The target is a bacterial isochorismatase family protein.

Target sequence: MSAPANFNGQLPVIDPNDAVMLLIDHQSGLFQTVNDMPMTALRRHAGALASIATLAGIPVITTASVPQGPNGPLIPEIHANAPHAKYVARRGEINAWHNPEFVKAVEETGRRP

Starting binder sequence: SRRYYLIATLVQRARVDGRDVPSLTVTIRRRDSDDSFDLPVFVGPSLDEDGILTLRVFQDGRINIYRFRLAN

Predicted complex (target, then binder):
């Protein structure tokens, strides 16, 4: 049966074996400065993303911006809910994509047999 | 068939009126193309027993719902 090029009533498909979840700068101090959502909701939603990755078998990479300063550490829900997550420390880069270890970690998820 | 690469970033700092203003961002990007979208306000995710991932986002004064099937 042929299908339309753009739609036949089917949802877009994500293959967990071809996916990665990147949880960037989910830090307690930064969450306190977000104005468009309460802190409790932010933590609940970030925790839900981590749990979804665990249930679906999606690799998780986490990273943080200057976690020893006012930004604070990653919220504990992330690694609690996604114990398979790989944390990548940065060397002060504001943009995580400028950190070569972070880039390498992401690229390594794309080299699955 | 096309494949997806779920990327989620939660906090970025943007400069507004001389102050840094953090914003919540969720990005979904296809591994094999440049197609992606940023979801700047994120109400919540869910995953059901049938493998349907739902992302509820607040955009343009309303909640938009994005659904994806997770393959086996």
């Amino acid at each position: 049966m042929s299908a339309p090029a753009n739609f036949n009533g089917q949802l877009p498909v994500i293959d967990p074996n071809d996916a990665v979840m990147l949880l960037i700068d989910h830090q307690s101090g930064l969450f306190q400065t977000v104005n468009d959502m309460p802190m409790t909701a932010l933590r609940r939603h970030a925790g839900a993303l981590a749990s979804i990755a665990t249930l679906a078998g999606i690799p998780v990479i986490t990273t943080a911006s200057v976690p020893q300063g006012p930004n604070g550490p990653l919220i504990p829900e992330i690694h609690a809910n996604a114990p398979h997550a790989k944390y990548v420390a940065r060397r002060g880069e504001i943009n995580a994509w400028h950190n070569p270890e972070f880039v390498k970690a992401v690229e390594e998820t794309g080299r699955r047999p | 068939s096309r494949r997806y690469y779920l990327i989620a970033t939660l906090v970025q700092r943007a400069r507004v009126d001389g102050r840094d203003v953090p914003s919540l961002t969720v990005t979904i990007r296809r591994r094999d193309s440049d197609d992606s979208f940023d979801l700047p306000v994120f109400v919540g995710p869910s995953l059901d027993e049938d493998g349907i991932l739902t992302l509820r986002v607040f955009q343009d004064g309303r909640i938009n719902i994005y659904r994806f099937r997770l393959a086996n």

All structures and binding effects here are model predictions, and experiments might show otherwise.

## Design 1: P22S/Y66L/F68Y

In the starting binder, P22 on strand 2 rests against target T33 and V34. On strand 5, Y66 has no lasting contact and F68 covers target P12 and I14.

The design is expected to be a stronger binder and becomes the reference. S22 hydrogen-bonds to target T33, including backbone to backbone, L66 meets target N6, and Y68 keeps the old contacts. The pose shifts, pairing binder Y4 with the backbone of target D18 and V20. Serine's backbone NH, which proline lacks, may help.

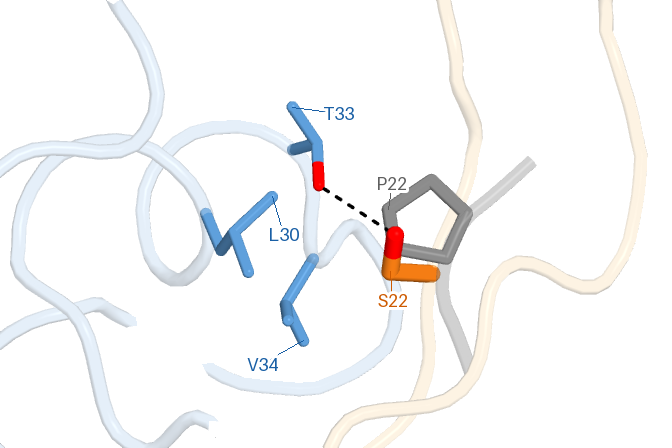
P22S beside target L30, T33 and V34, with the old side chain gray, the new one orange and target residues blue. Each close-up shows one of several predicted models, with close polar atoms joined by dashes; the text counts only contacts that most of the models share.

## Design 2: L6I/S22P/L66F

Binder L6, on strand 1, pairs with the backbone of target V20 and L22 and touches M21. S22 bonds to target T33, and L66 meets target N6.

This combination is inferior by the score. I6 preserves the pairing and F66 adds target A5, but proline gives up the hydrogen bonds to T33, a plausible cost.

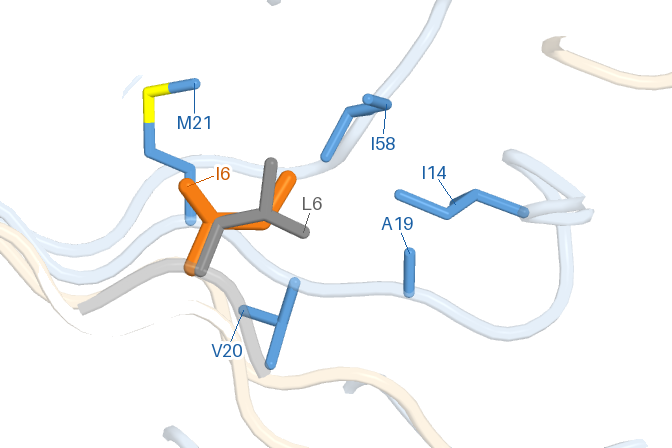
L6I near target I14, A19, V20, M21 and I58.

## Design 3: R3M/Y4V/F42N

Binder R3 contacts target D18, V20 and T109, while Y4 lies against target I14. F42, on strand 3, only grazes target M37 and H45.

A much weaker binder is expected. M3 merely brushes D18, V4 keeps its backbone pairing but loses I14, and N42 stays marginal. Binder S22 also releases target T33. Reduced packing around the start of strand 1 may contribute.

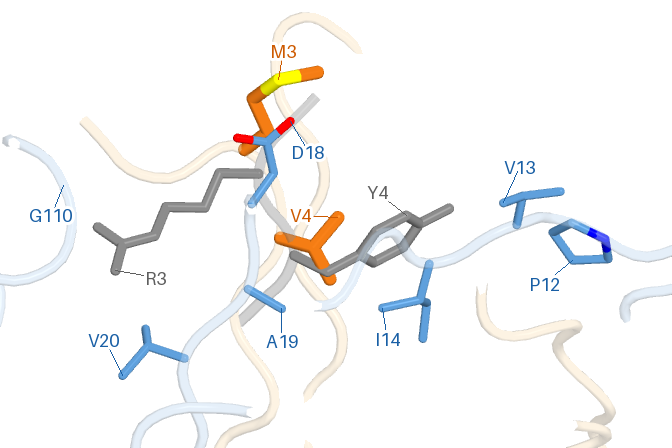
R3M/Y4V near target P12, V13, I14, D18, A19, V20 and G110.

## Design 4: Y68F

Binder Y68 covers target P12 and I14, and this mutation removes only its hydroxyl.

By the score, the design is inferior. F68 touches the same residues, but binder I65 and L66 lose target A5 and N6, respectively. The hydroxyl may help seat strand 5 against the target's N-terminal segment.

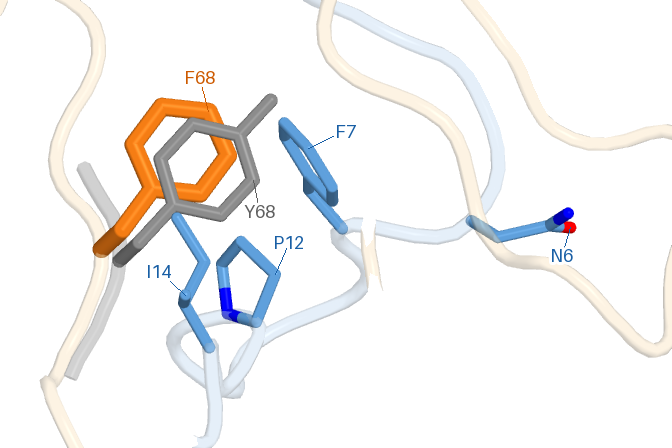
Y68F with target N6, F7, P12 and I14.

## Design 5: R2P

Binder R2, in the loop before strand 1, makes only glancing contact with target D18.

The mutant is expected to bind more strongly and is the new reference. P2 nestles against target A19, V20 and T109, although binder L10 loses target I24 and D25. A compact, rigid ring probably suits this largely nonpolar patch better than a long, charged side chain.

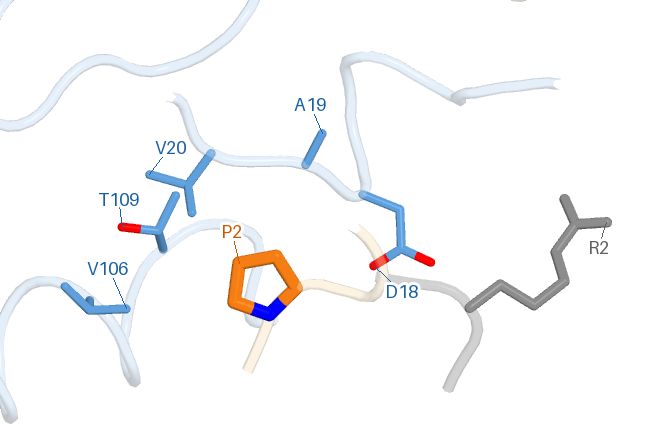
R2P, with the old binder laid onto the new pose, near target D18, A19, V20, V106 and T109.

## Design 6: R13Q/V41F/R69L

Binder R13 hydrogen-bonds to target N35, and V41 touches target D36. R69 pairs with the backbone of target P12 and I14 and leans on V13.

The result is far inferior by the score. L69 retains those contacts, but Q13 loses N35 and F41 hardly reaches D36. Binder S22 and S23 lose bonds to target T33 and D36, suggesting that the bulkier F41 may disturb this loop.

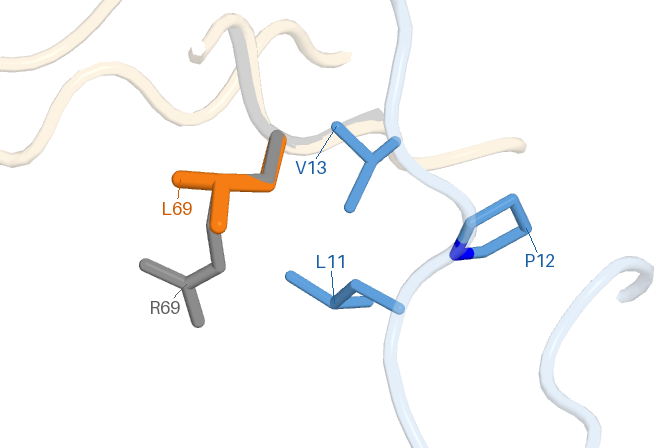
R69L beside target L11, P12 and V13.

## Design 7: V21T

Binder V21, on strand 2, sits just within reach of target T33 and N35.

Predicted binding is weaker. T21 settles against N35, and binder L10 regains backbone pairing with target I24, so the contacts do not explain the decline.

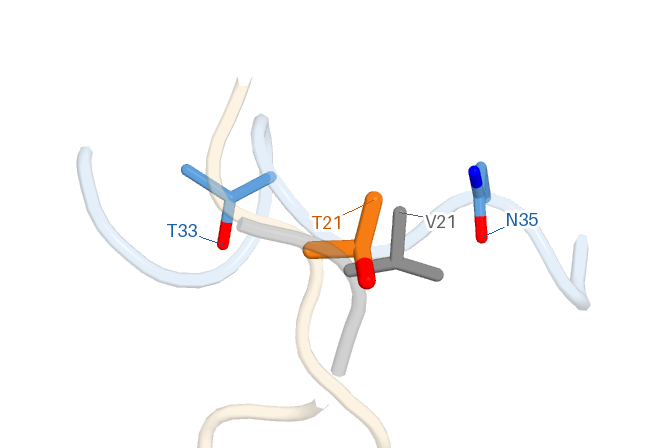
V21T with target T33 and N35.

## Design 8: F42V/E49A/Y68F

In the current reference, binder F42 lies against target H45 and L49. Loop residue E49 has no regular partner, and Y68 covers target P12 and I14.

This design is expected to be a far weaker binder. V42 loses both helix contacts, and A49 remains free. With F68, target A5 and N6 slip away as in design 4. Losing the ring at 42 probably compounds that cost.

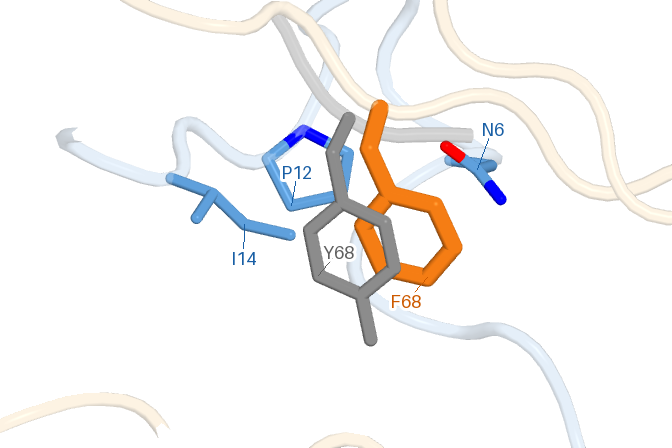
Y68F near target N6, P12 and I14.

## Design 9: L10A/R13K/R69V

Binder L10 lies against target L30 and F31, R13 bonds to target N35, and R69 pairs with target P12 and I14.

The score places this design far below the reference. A10 touches target H26 and F31 but not L30, K13 loses N35, and V69 keeps the pairing. Binder S22 moves from target T33 to N35. Alanine may be too small for this hydrophobic patch.

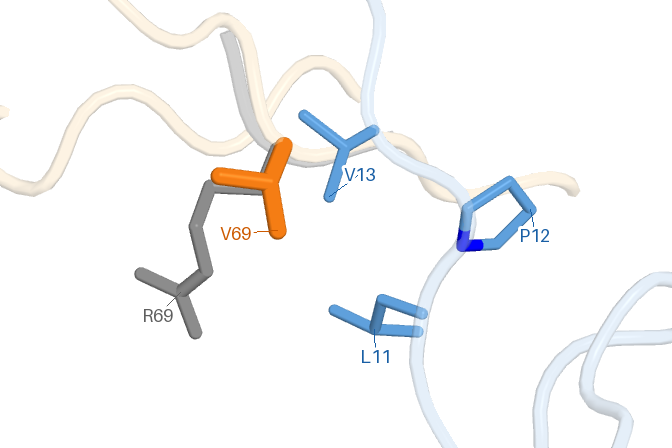
R69V beside target L11, P12 and V13.

## Design 10: L10G/F37E/I52L

Binder L10 contacts target L30 and F31, loop residue F37 meets target N6, and I52 on strand 4 touches target L11.

Much weaker binding is expected. G10 offers only a backbone bond to target I24, E37 finds no partner, and L52 scarcely reaches L11. Packing declines at every mutated site, so any of them could be responsible.

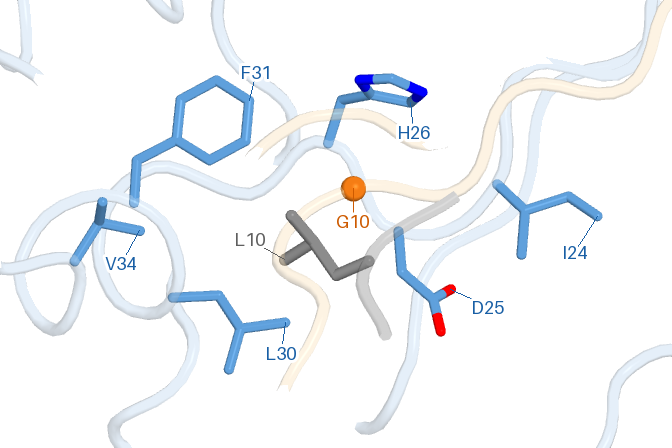
L10G near target I24, D25, H26, L30, F31 and V34.

## Design 11: P2R/L66Y/A71R

Binder P2 sits against target A19, V20 and T109, and L66 against target A5 and N6. A71 pairs with target I14 and touches D15.

The design proves far inferior by the score. Y66 keeps its contacts and R71 adds a salt bridge to D15, but R2 abandons the proline's patch and binder S22 releases target T33. The new charge pair apparently cannot compensate.

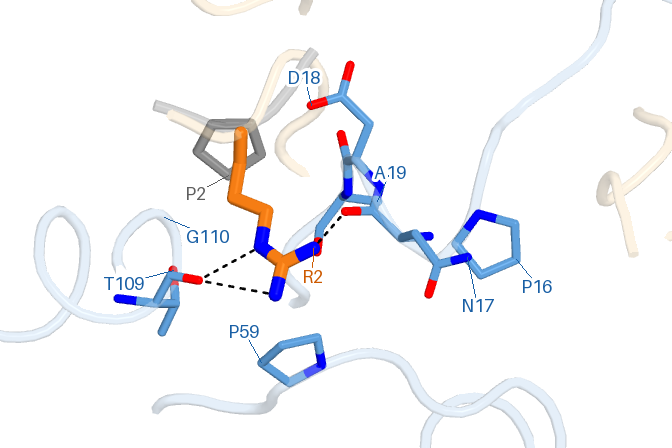
P2R near target P16, N17, D18, A19, P59, T109 and G110.

## Design 12: V21R/S22P/Y68F

Binder V21 skims target T33 and N35, S22 bonds to target T33, and Y68 covers target P12 and I14.

The expected result is a much weaker binder. R21 has no stable partner, P22 touches T33 without hydrogen bonds, and F68 keeps its contacts. Binder S23 also loses target D36, so strand 2 probably holds this loop less well.

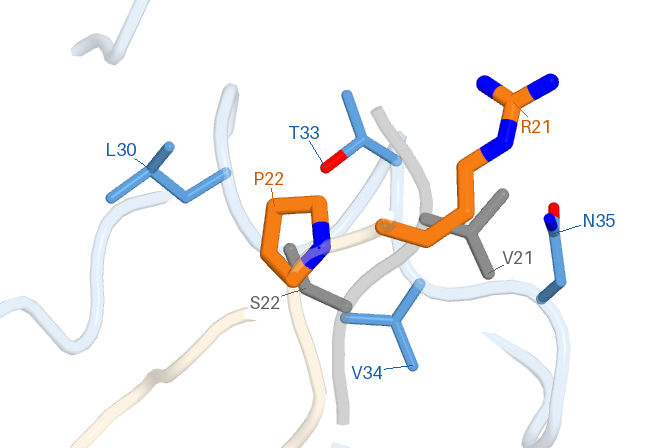
V21R/S22P beside target L30, T33, V34 and N35.

## Design 13: R31H/R62K/L66I

Binder R31, in a loop, grazes target D18. R62 has no persistent contact, while L66 meets target A5 and N6.

By the score, this variant is greatly inferior. None of the new residues holds the target, and binder F37, I65 and R67 lose target N6, A5 and P4, respectively. Isoleucine's branching near the backbone may fit poorly against this segment.

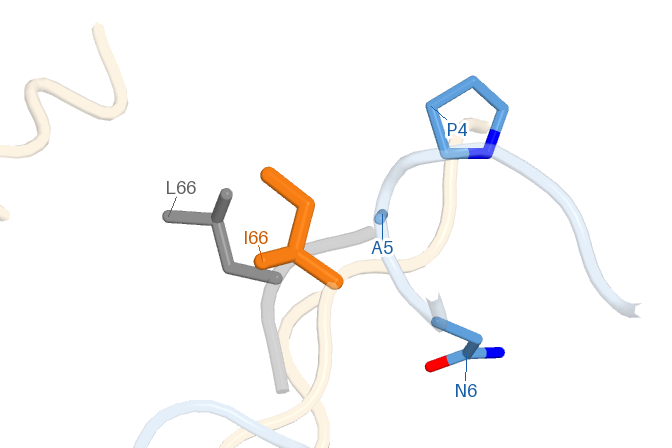
L66I with target P4, A5 and N6.

## Design 14: P2R/L6I/F42V

Binder P2 contacts target A19, V20 and T109. L6 pairs with target V20 and L22, and F42 rests on target H45 and L49.

Binding is expected to be far weaker. All the replacements make only faint contact, and strand 1 loses backbone bonds. Since I6 kept its pairing in design 2, the loosening probably depends on the combination.

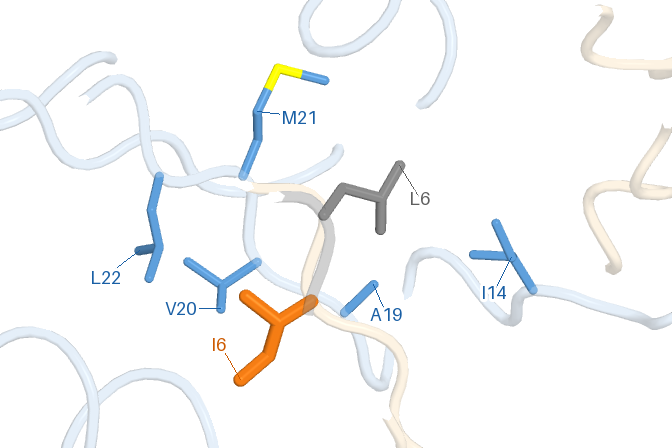
L6I near target I14, A19, V20, M21 and L22.

## Design 15: L6H/D20S/I52R

Binder L6 pairs with target V20 and L22, D20 brushes target T33, and I52 touches target L11.

This set is far inferior by the score. R52 still reaches L11, S20 is unengaged, and H6 simply leans on V20. Binder Y5 and I7 take over the backbone pairing, suggesting that strand 1 slips out of register, perhaps because histidine suits the leucine's nonpolar site poorly.

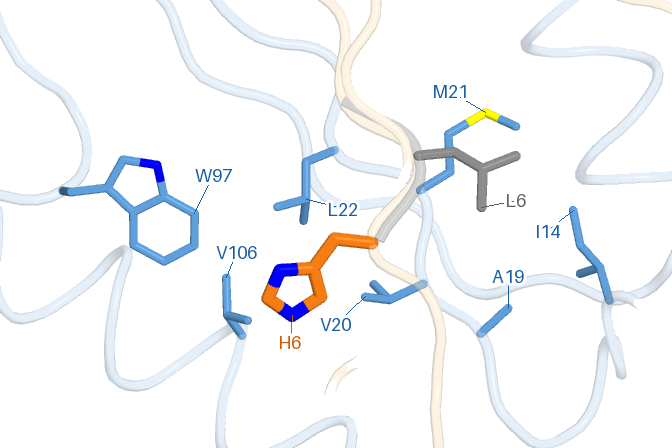
L6H near target I14, A19, V20, M21, L22, W97 and V106.

## Design 16: R13S/L66V/Y68H

Binder R13 bonds to target N35, L66 meets target A5 and N6, and Y68 covers target P12 and I14.

A far weaker binder is expected. The complex cannot be modelled reliably, so the new contacts are unknown. Shrinking both strand 5 side chains is one possible cause.

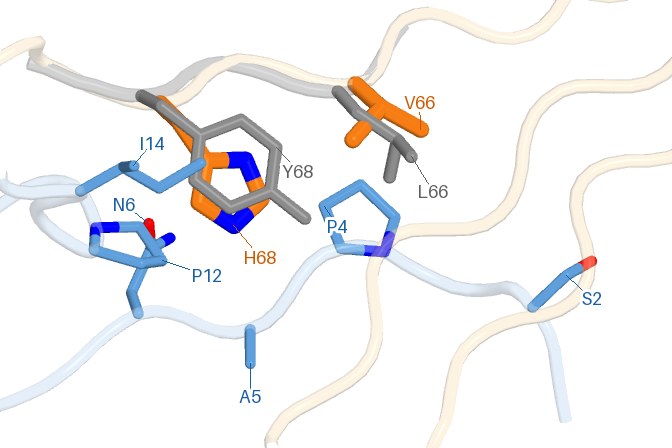
L66V/Y68H with target S2, P4, A5, N6, P12 and I14.

## Design 17: S1G

Binder S1, at the N-terminus, makes a backbone hydrogen bond with target E107.

The mutant is inferior by the score. G1 keeps that bond, and contacts elsewhere are both gained and lost. They give no clear explanation, though glycine's flexibility may be a cost.

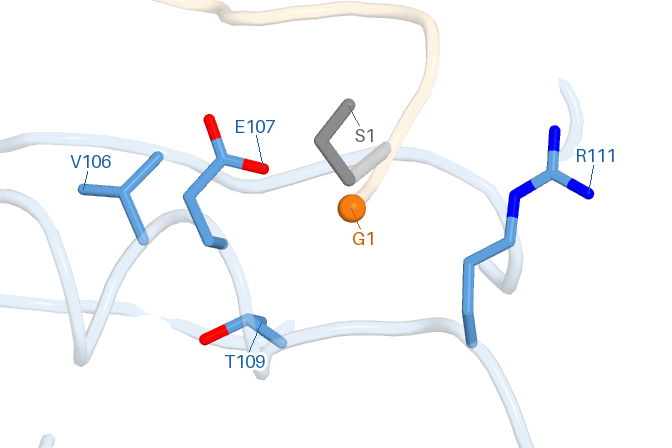
S1G near target V106, E107, T109 and R111.

## Design 18: Q12P/P45V/L70F

Binder Q12 has no consistent partner. P45, on strand 3, lies along target H45, A48, L49 and I52, and L70 touches target I14.

This design is expected to be a stronger binder and becomes the reference. P12 stays unengaged and V45 keeps L49 and I52, while F70 extends from I14 to target P16, I52, A56 and I58. Binder L47 also gains target L55. Filling the hydrophobic pocket with F70 is the likeliest benefit, though it is not tested alone.

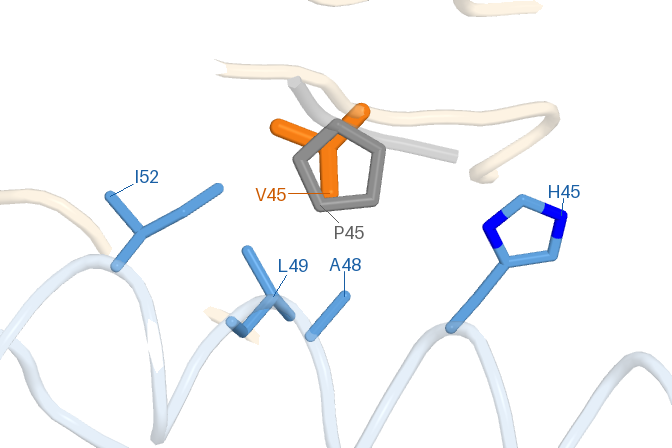
P45V against target H45, A48, L49 and I52.

## Design 19: R3E/R13I/I65T

Binder R3 touches target D18 and bonds to it through the backbone. R13 bonds to target N35, and I65 pairs with target A5.

The design is superior by the score and is carried forward. E3 and T65 keep the backbone bonds, although E3 brings like charge near D18, and I13 loses N35. Binder S1 gains backbone bonds with target T109, R111 and R112. That pairing may outweigh the drawbacks, but no single mutation can be credited.

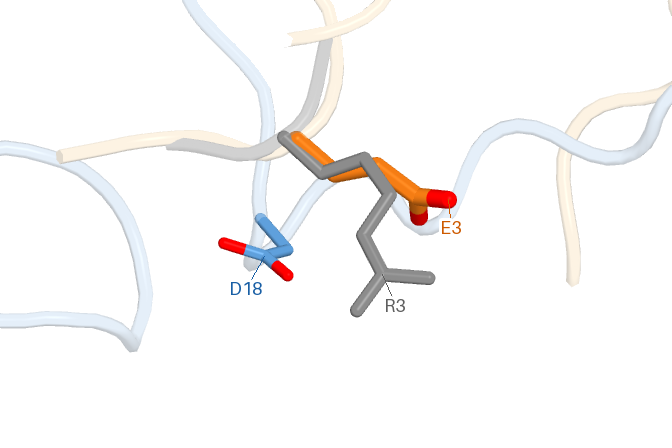
R3E beside target D18.

## What the predictions favor

Design 19 is the best overall and is expected to be a much stronger binder than the start. It carries R2P/R3E/Q12P/R13I/P22S/P45V/I65T/Y66L/F68Y/L70F.

Final binder sequence: SPEYYLIATLVPIARVDGRDVSSLTVTIRRRDSDDSFDLPVFVGVSLDEDGILTLRVFQDGRINTLRYRFAN

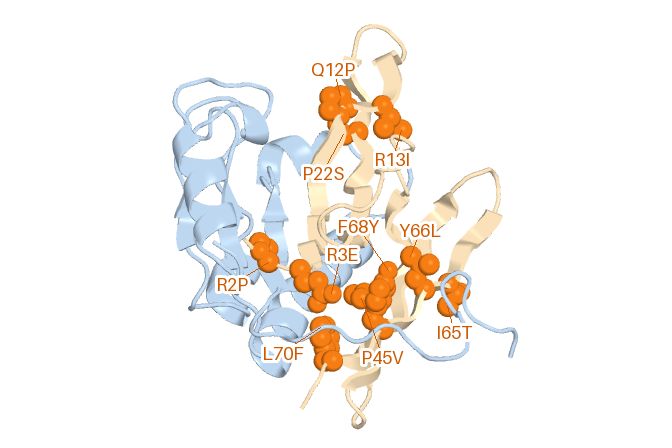
The final complex, with the target pale blue, the binder pale orange and side chains that differ from the start as orange spheres.

The predictions favor backbone pairing supported by hydrophobic packing. Binder strand 1 pairs along target D18 to I24, and strand 5 with target A5, P12 and I14. Single mutations support serine at binder position 1, proline at 2, valine at 21 and tyrosine at 68.

Evidence from combined mutations is less direct. It favors binder L6 beside target M21, L10 against target L30 and F31, and L66 at target A5 and N6. Position 22 appears to need a hydrogen-bonding residue such as serine for target T33. Aromatic rings suit position 4 near target I14, position 42 at target H45 and L49, and position 70 in the pocket between target I14 and I58.

The changes to avoid are shrinking these hydrophobic anchors, putting proline at binder position 22, and placing histidine at 6. Charge pairing looks secondary: the best design tolerates E3 near target D18 and does without binder R13, while a new salt bridge to target D15 does not rescue a design that loses other contacts.